# Redesigning an antibody Fv against Na(+)-translocating NADH-quinone reductase subunit F

The target was Na(+)-translocating NADH-quinone reductase subunit F from the Terrabacteria group.

Target sequence: MKELTLVTKLGESHEVIIEKNMTIVKLAKKNKIQWGHACERGICAQCRTKVLEGAEFLNEVTKEEKLRLKKAERQDHYRLGCQIQVQEEGPVRLWHVPY

Starting heavy chain (HC) and light chain (LC), each numbered sequentially: VH: EVQLVESGGGLVQPGGSLRLSCAASGFSVNFGRVNWVRQAPGKGLEWVGEIIGADLFDTTHYAESVKGRFTISRDDSKNSLYLQMNSLKTEDTAVYYCARANFDDYDDDDDDDGFDPWGQGTTVTVSS VL: DIVMTQTPLSLSVTPGQPASISCKSSQSLEDSHGNSYLNWVLQKPGQSPQRLIYEASNRASGVPDRFSGSGSGTDFTLKISRVEAEDVGVYYCMQTVEHYTFGQGTKLEIK

All structures and outcomes described here were computed, and none was confirmed by experiment.

## Round 1: HC I52W + HC D108Y + LC H99Y + LC Y100Q

In the starting design, the first reference, HC I52 lay against target L67 and R68, HC D108 formed salt bridges with target K66 and R74, and LC H99 and Y100 contacted target K70. After these changes, the predicted affinity was much lower. No reliable complex emerged, so crowding by tryptophan and loss of the salt bridges remained only possible causes.

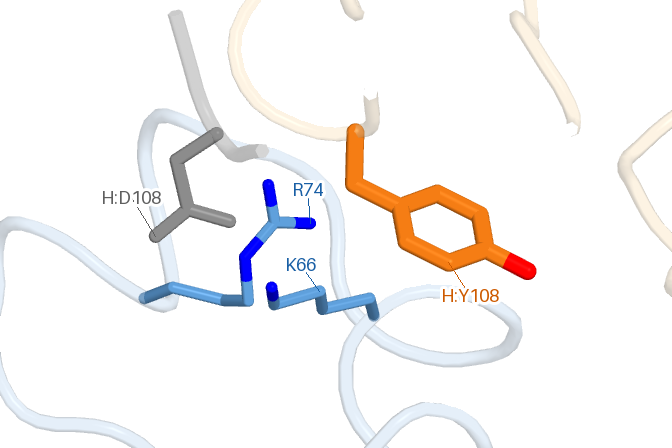
HC D108Y laid onto the earlier pose, with the old side chain gray, the new one orange, and target K66 and R74 blue. In every panel, a dashed line is a polar contact in that particular model; only those that persist from model to model count as bonds in the text.

## Round 2: HC F31R + HC R33K + HC D113A + LC E98A

HC F31 rested on target K63 and L67, HC R33 on L67, and HC D113 on K70 while hydrogen-bonding to the K71 backbone. LC E98 only grazed target K70.

The model indicated severely impaired binding and could not place the antibody with confidence. Adding an arginine and removing two acids may have suited this lysine-rich surface poorly.

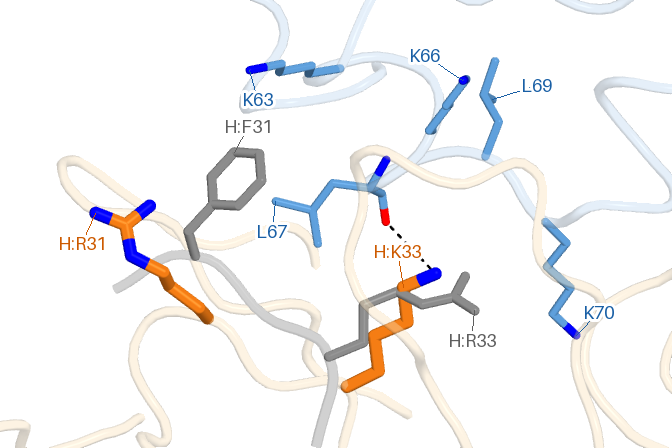
HC R33K and F31R near target K63, K66, L67 and K70.

## Round 3: LC E98D

This change shortened LC E98, which just reached target K70, while keeping its charge. It left the binder about equally potent in predicted binding, and the reference stayed. Aspartate made no stable contact, suggesting that the glutamate's extra reach had contributed little.

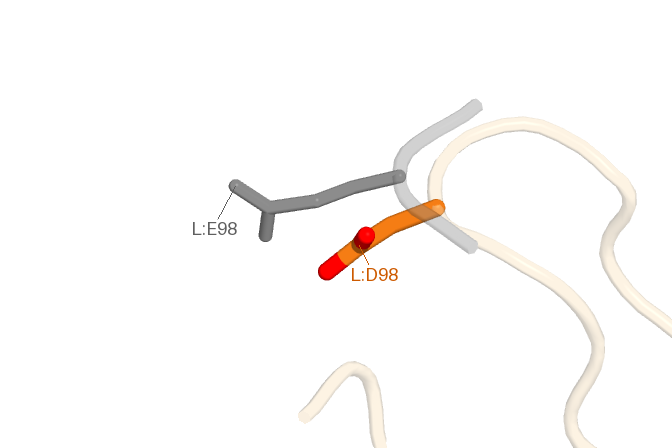
LC E98D, with no target residue close enough to be drawn.

## Round 4: HC A54Y + HC L56D + HC F57L + HC A101S

HC A54 skimmed target I43, L67 and R68, and HC F57 leaned on I43. HC L56 and A101 had no consistent target partner. With these changes, the modelled association improved greatly, and the variant became the reference.

HC Y54 hydrogen-bonded to the target R41 backbone and settled against R41, I43, E64 and L67. HC D56 formed a salt bridge with R41, HC L57 touched R41 and I43, and HC S101 made no lasting contact. HC T59 also gained packing against target I43 and R68, while HC R33 lost its packing against L67. The likely benefit was that CDR-H2, the second heavy-chain binding loop, now engaged R41 through both shape and charge, although no single change could be credited.

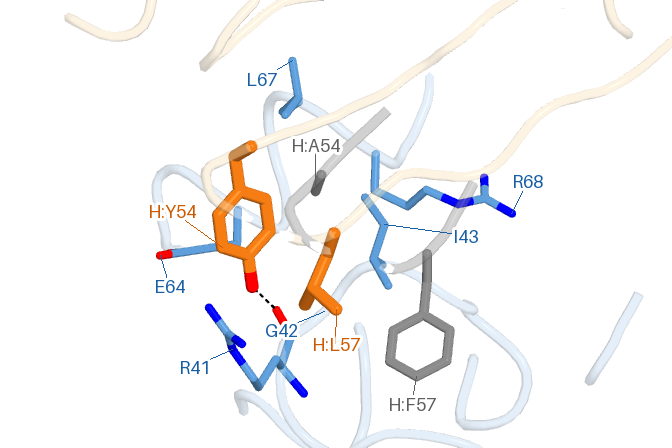
HC A54Y and F57L near target R41, I43, E64 and L67.

## Round 5: LC H33K

LC H33 lay against target Q75 and hydrogen-bonded to its backbone. The lysine variant was predicted to bind far less strongly. It gave no trustworthy pose, so contacts could not explain the loss. A flexible, charged chain may have been a poor substitute for the compact ring in this setting.

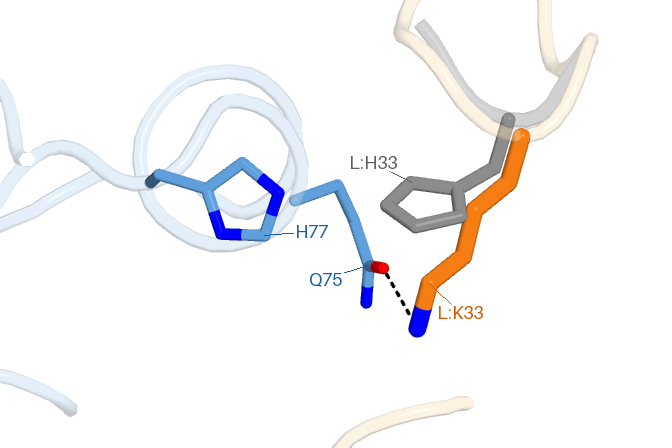
LC H33K beside target Q75 and H77.

## Round 6: HC G32S

HC G32, in CDR-H1, made only glancing contact with target L67. After the change to serine, the computed affinity was higher, and this variant became the reference.

Serine touched L67 just as lightly, and the differences appeared elsewhere. HC F31 gained contact with target E64 and HC N102 with L67, while HC Y54 and F103 lost their packing against L67 and LC T96 lost a backbone hydrogen bond to target K70. Serine restricts the backbone more than glycine and may have steadied the loop, but the contacts offered no clear explanation.

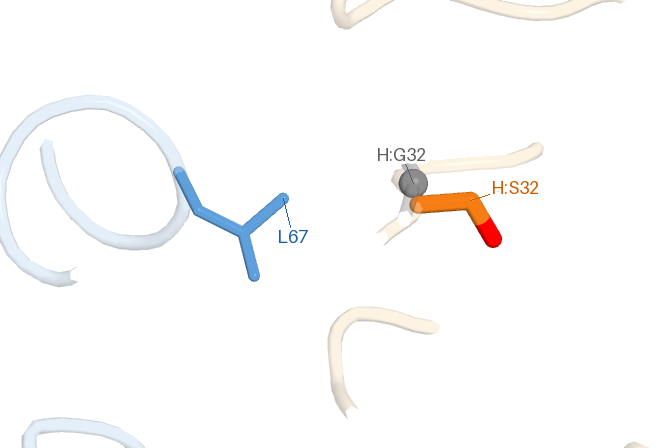
HC G32S beside target L67.

## Round 7: HC I52F + HC G53I + HC Y54W + LC Y37W

HC I52 contacted target L67 and R68, HC G53 brushed I43 and L67, and HC Y54 engaged R41, I43 and E64. LC Y37 rested on target K71 and A72.

The model reported greatly impaired binding, with no dependable arrangement of the complex. All four replacements were larger, so overcrowding was a plausible cause.

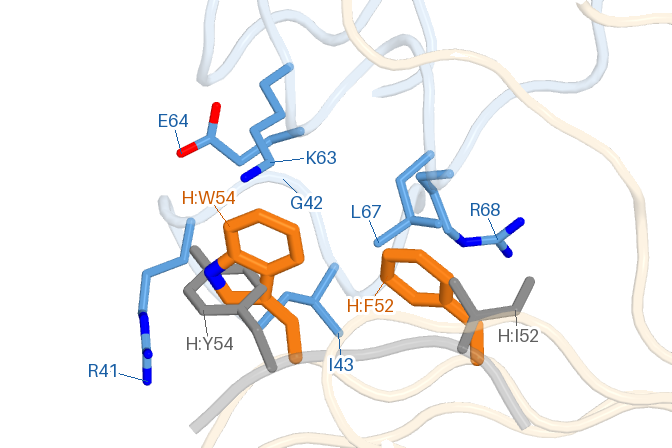
HC Y54W and I52F near target R41, I43, E64, L67 and R68.

## Round 8: HC F31Y + HC G53A + HC Y54G + LC V97Y

HC F31 covered target K63, E64 and L67, and HC Y54 spanned R41, I43 and E64. HC G53 grazed target I43 and L67, as LC V97 did K70 and A72. The changes rendered the binder far less potent in predicted binding.

HC Y31 kept K63 and L67 but lost E64, HC A53 and G54 made only marginal contacts, and LC Y97 settled on A72. HC L57 also came away from target R41. Removing the ring at HC 54 probably weakened the hold around R41, though that change was not isolated.

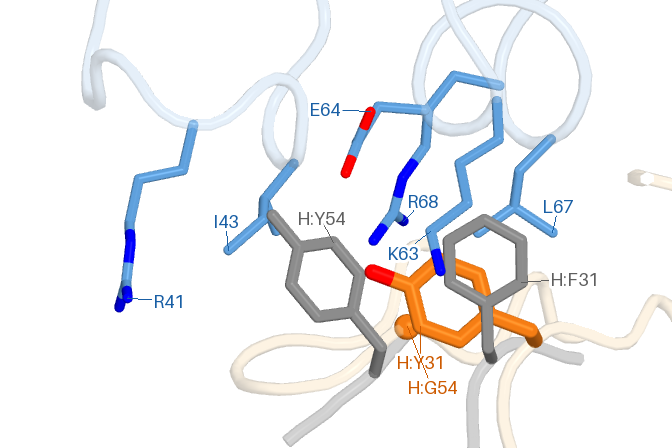
HC F31Y and Y54G near target R41, I43, K63, E64 and L67.

## Round 9: HC Y54L + LC H33K + LC S36N + LC T96S

HC Y54 contacted target R41, I43 and E64, and LC H33 met Q75. LC S36 had no stable target partner, and LC T96 skimmed target K70. With these changes, the modelled association deteriorated.

HC L54 preserved packing against I43 and E64 but lost R41, which may account for the decline. LC N36 and S96 added no contacts. LC K33 touched and hydrogen-bonded to Q75, so the disruption it caused in round 5 apparently depended on context.

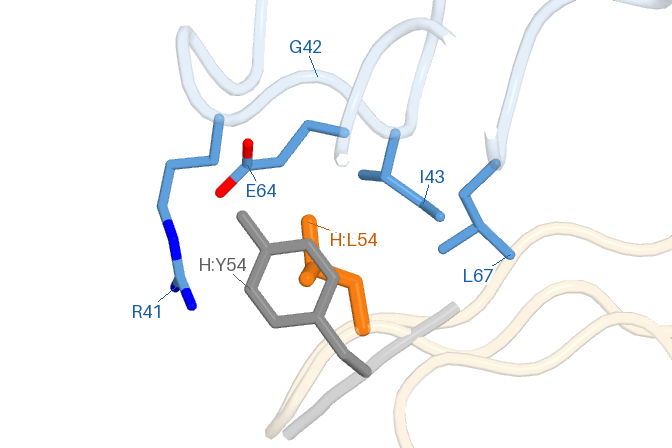
HC Y54L near target R41, I43, E64 and L67.

## Round 10: LC Y37W

LC Y37 sat against target K71 and A72. The tryptophan variant was expected to bind much less strongly, and its position on the target was uncertain. The larger ring may not have fitted, or the tyrosine hydroxyl may have mattered. This change alone could have been enough to cause the loss in round 7.

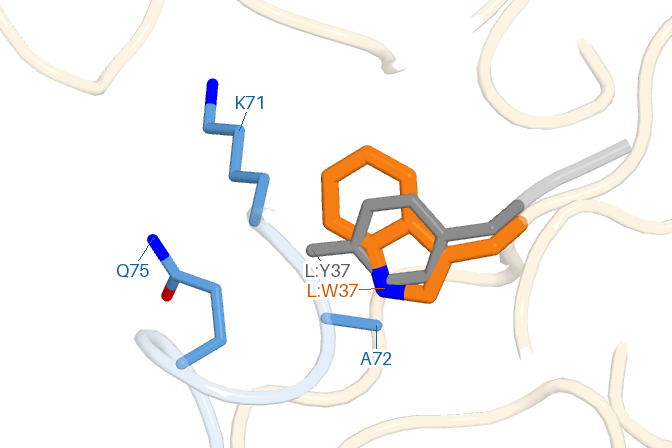
LC Y37W beside target K71, A72 and Q75.

## Round 11: HC F31Y + HC S32R + HC Y54K + LC H99Q

HC F31 lay across target K63, E64 and L67, HC S32 brushed L67, and HC Y54 engaged R41, I43 and E64. The LC H99 backbone hydrogen-bonded to target K70. After these changes, the predicted affinity was lower.

HC Y31 retained only K63, HC R32 stayed peripheral, and LC Q99 kept the backbone bond. HC K54 still bonded to the R41 backbone but brought a positive charge near that arginine, and a salt bridge from HC D55 to R41 disappeared. Repulsion and reduced packing may both have contributed.

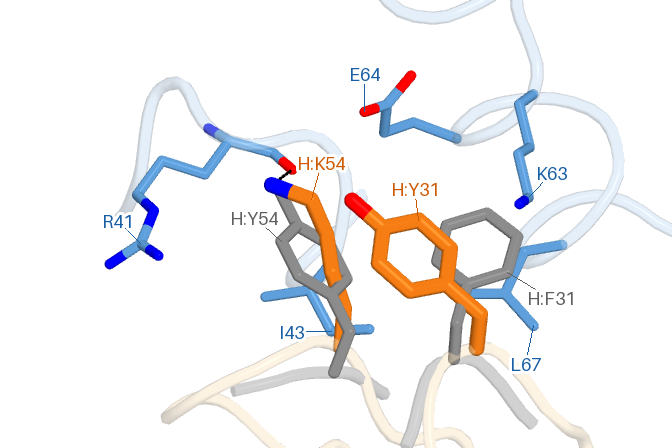
HC Y54K and F31Y near target R41, I43, K63, E64 and L67.

## Round 12: HC Y54N + HC L57R + HC T59E + LC Y100F

HC Y54, L57 and T59 all touched target I43, and between them also reached C39, R41, E64 and R68. LC Y100 rested on target K70. The model pointed to sharply impaired binding.

All three new HC residues still touched I43, and LC F100 kept K70. HC N54 retained the hydrogen bond to the R41 backbone but lost packing against R41 and E64, while HC R57 placed a like charge beside R41. That bond was apparently not enough without suitable shape and charge around it.

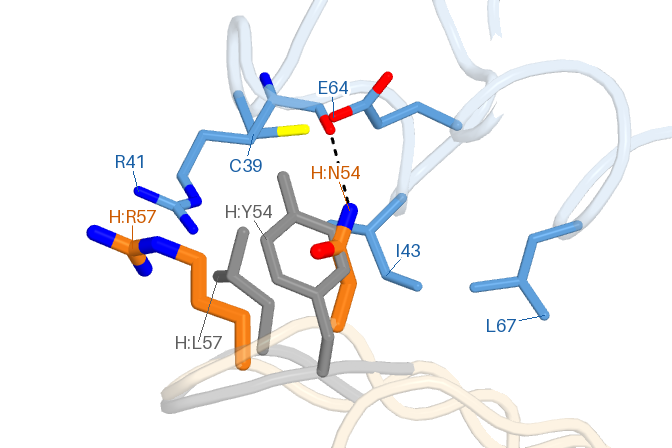
HC Y54N and L57R near target C39, R41, I43 and E64.

## Round 13: HC F31I

The HC F31 ring lay along target K63, E64 and L67. Isoleucine rendered the binder far less potent in computed binding.

It made no stable target contact, and target R41 lost both its packing with HC Y54 and its salt bridge with HC D55. Hydrophobicity alone seemed insufficient: the shorter, branched side chain probably lacked the ring's reach and its support for the neighboring loop.

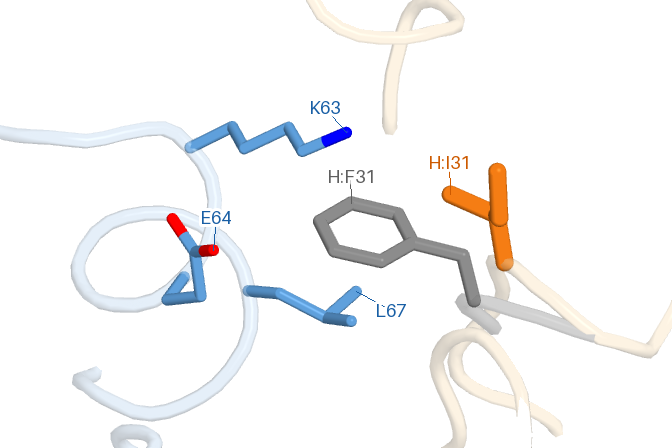
HC F31I near target K63, E64 and L67.

## Round 14: HC G53F + HC D58L + HC D111Q + HC D113W

HC G53 and D58 lightly touched target I43. HC D111 formed a salt bridge with target R74, HC D113 lay against K70, and both hydrogen-bonded with K71. With these changes, the predicted association deteriorated severely.

No convincing complex was found. Removing three acids and adding bulky groups probably compromised both charge pairing and fit.

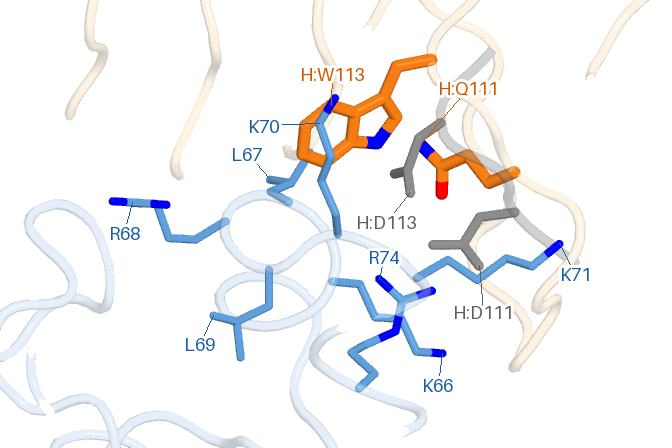
HC D113W and D111Q near target K70, K71 and R74.

## Round 15: HC Y54A + HC L57F + LC H33K + LC T96S

HC Y54 and L57, both in contact with target R41 and I43, reverted to their starting residues. LC H33 had contacted target Q75, and LC T96 had grazed K70. The variant was predicted to bind far less strongly.

HC A54 hardly reached the target, and HC F57 touched only I43. LC K33 kept Q75, and LC S96 remained marginal. Round 9 included both LC changes and lost less, suggesting that the HC reversions were costly.

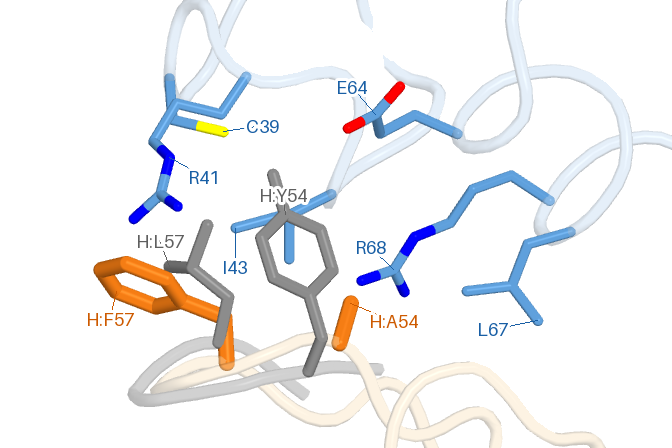
HC Y54A and L57F near target C39, R41, I43 and E64.

## Round 16: HC N102D

HC N102, in CDR-H3, rested against target L67. After the change to aspartate, the modelled affinity was much lower.

HC D102 still touched L67, but HC Y54 lost target R41 and hydrogen-bonded to the G42 backbone instead. HC T59 traded packing against target I43 for a bond to its backbone. A charge beside leucine may have been unfavorable enough to shift the interface, despite the nearly unchanged side-chain shape.

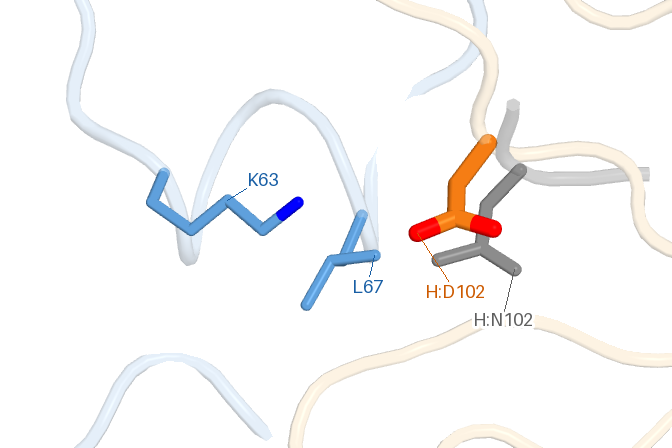
HC N102D near target K63 and L67.

## The resulting design and what the predictions favor

The best design came from round 6. It carried HC G32S + A54Y + L56D + F57L + A101S and was predicted to bind much more strongly than the start, with a confidently modelled interface.

Final sequences: VH: EVQLVESGGGLVQPGGSLRLSCAASGFSVNFSRVNWVRQAPGKGLEWVGEIIGYDDLDTTHYAESVKGRFTISRDDSKNSLYLQMNSLKTEDTAVYYCARSNFDDYDDDDDDDGFDPWGQGTTVTVSS VL: DIVMTQTPLSLSVTPGQPASISCKSSQSLEDSHGNSYLNWVLQKPGQSPQRLIYEASNRASGVPDRFSGSGSGTDFTLKISRVEAEDVGVYYCMQTVEHYTFGQGTKLEIK

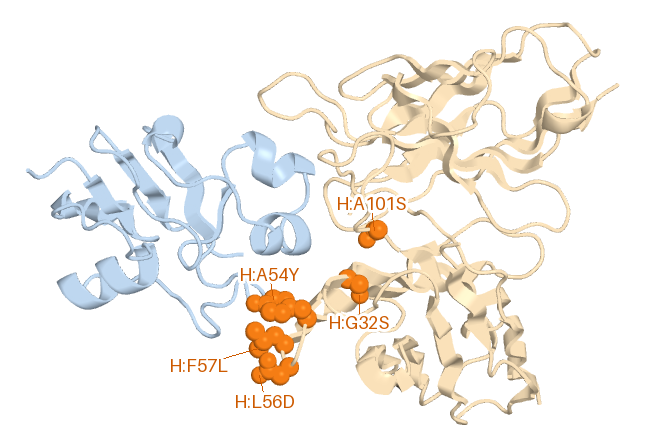
The whole final complex, with the target pale blue, the binder pale orange, and side chains that differ from the start as orange spheres.

The predictions favor a binder that holds both the target's R41 and I43 loop and its mostly helical stretch from K63 to D76. At the loop, they favor tyrosine at HC 54, acids at HC 55 and 56, and leucine at HC 57, although the evidence supports these only as a group. Around target L67, they favor phenylalanine at HC 31, serine at HC 32 and neutral asparagine at HC 102.

Farther along, the preferred model pairs HC D111 with target R74, HC D113 with K70 and K71, and LC E55 with K71. Single changes support keeping LC H33 against target Q75 and LC Y37 against K71 and A72.

The predictions disfavor extra bulk at LC 37 and, less directly, positive charge near target R41, smaller residues at HC 54, and loss of the CDR-H3 acids that contact the target. Even on this basic surface, they favor acids where a lysine or arginine can partner them, and neutral side chains where the binder packs against L67.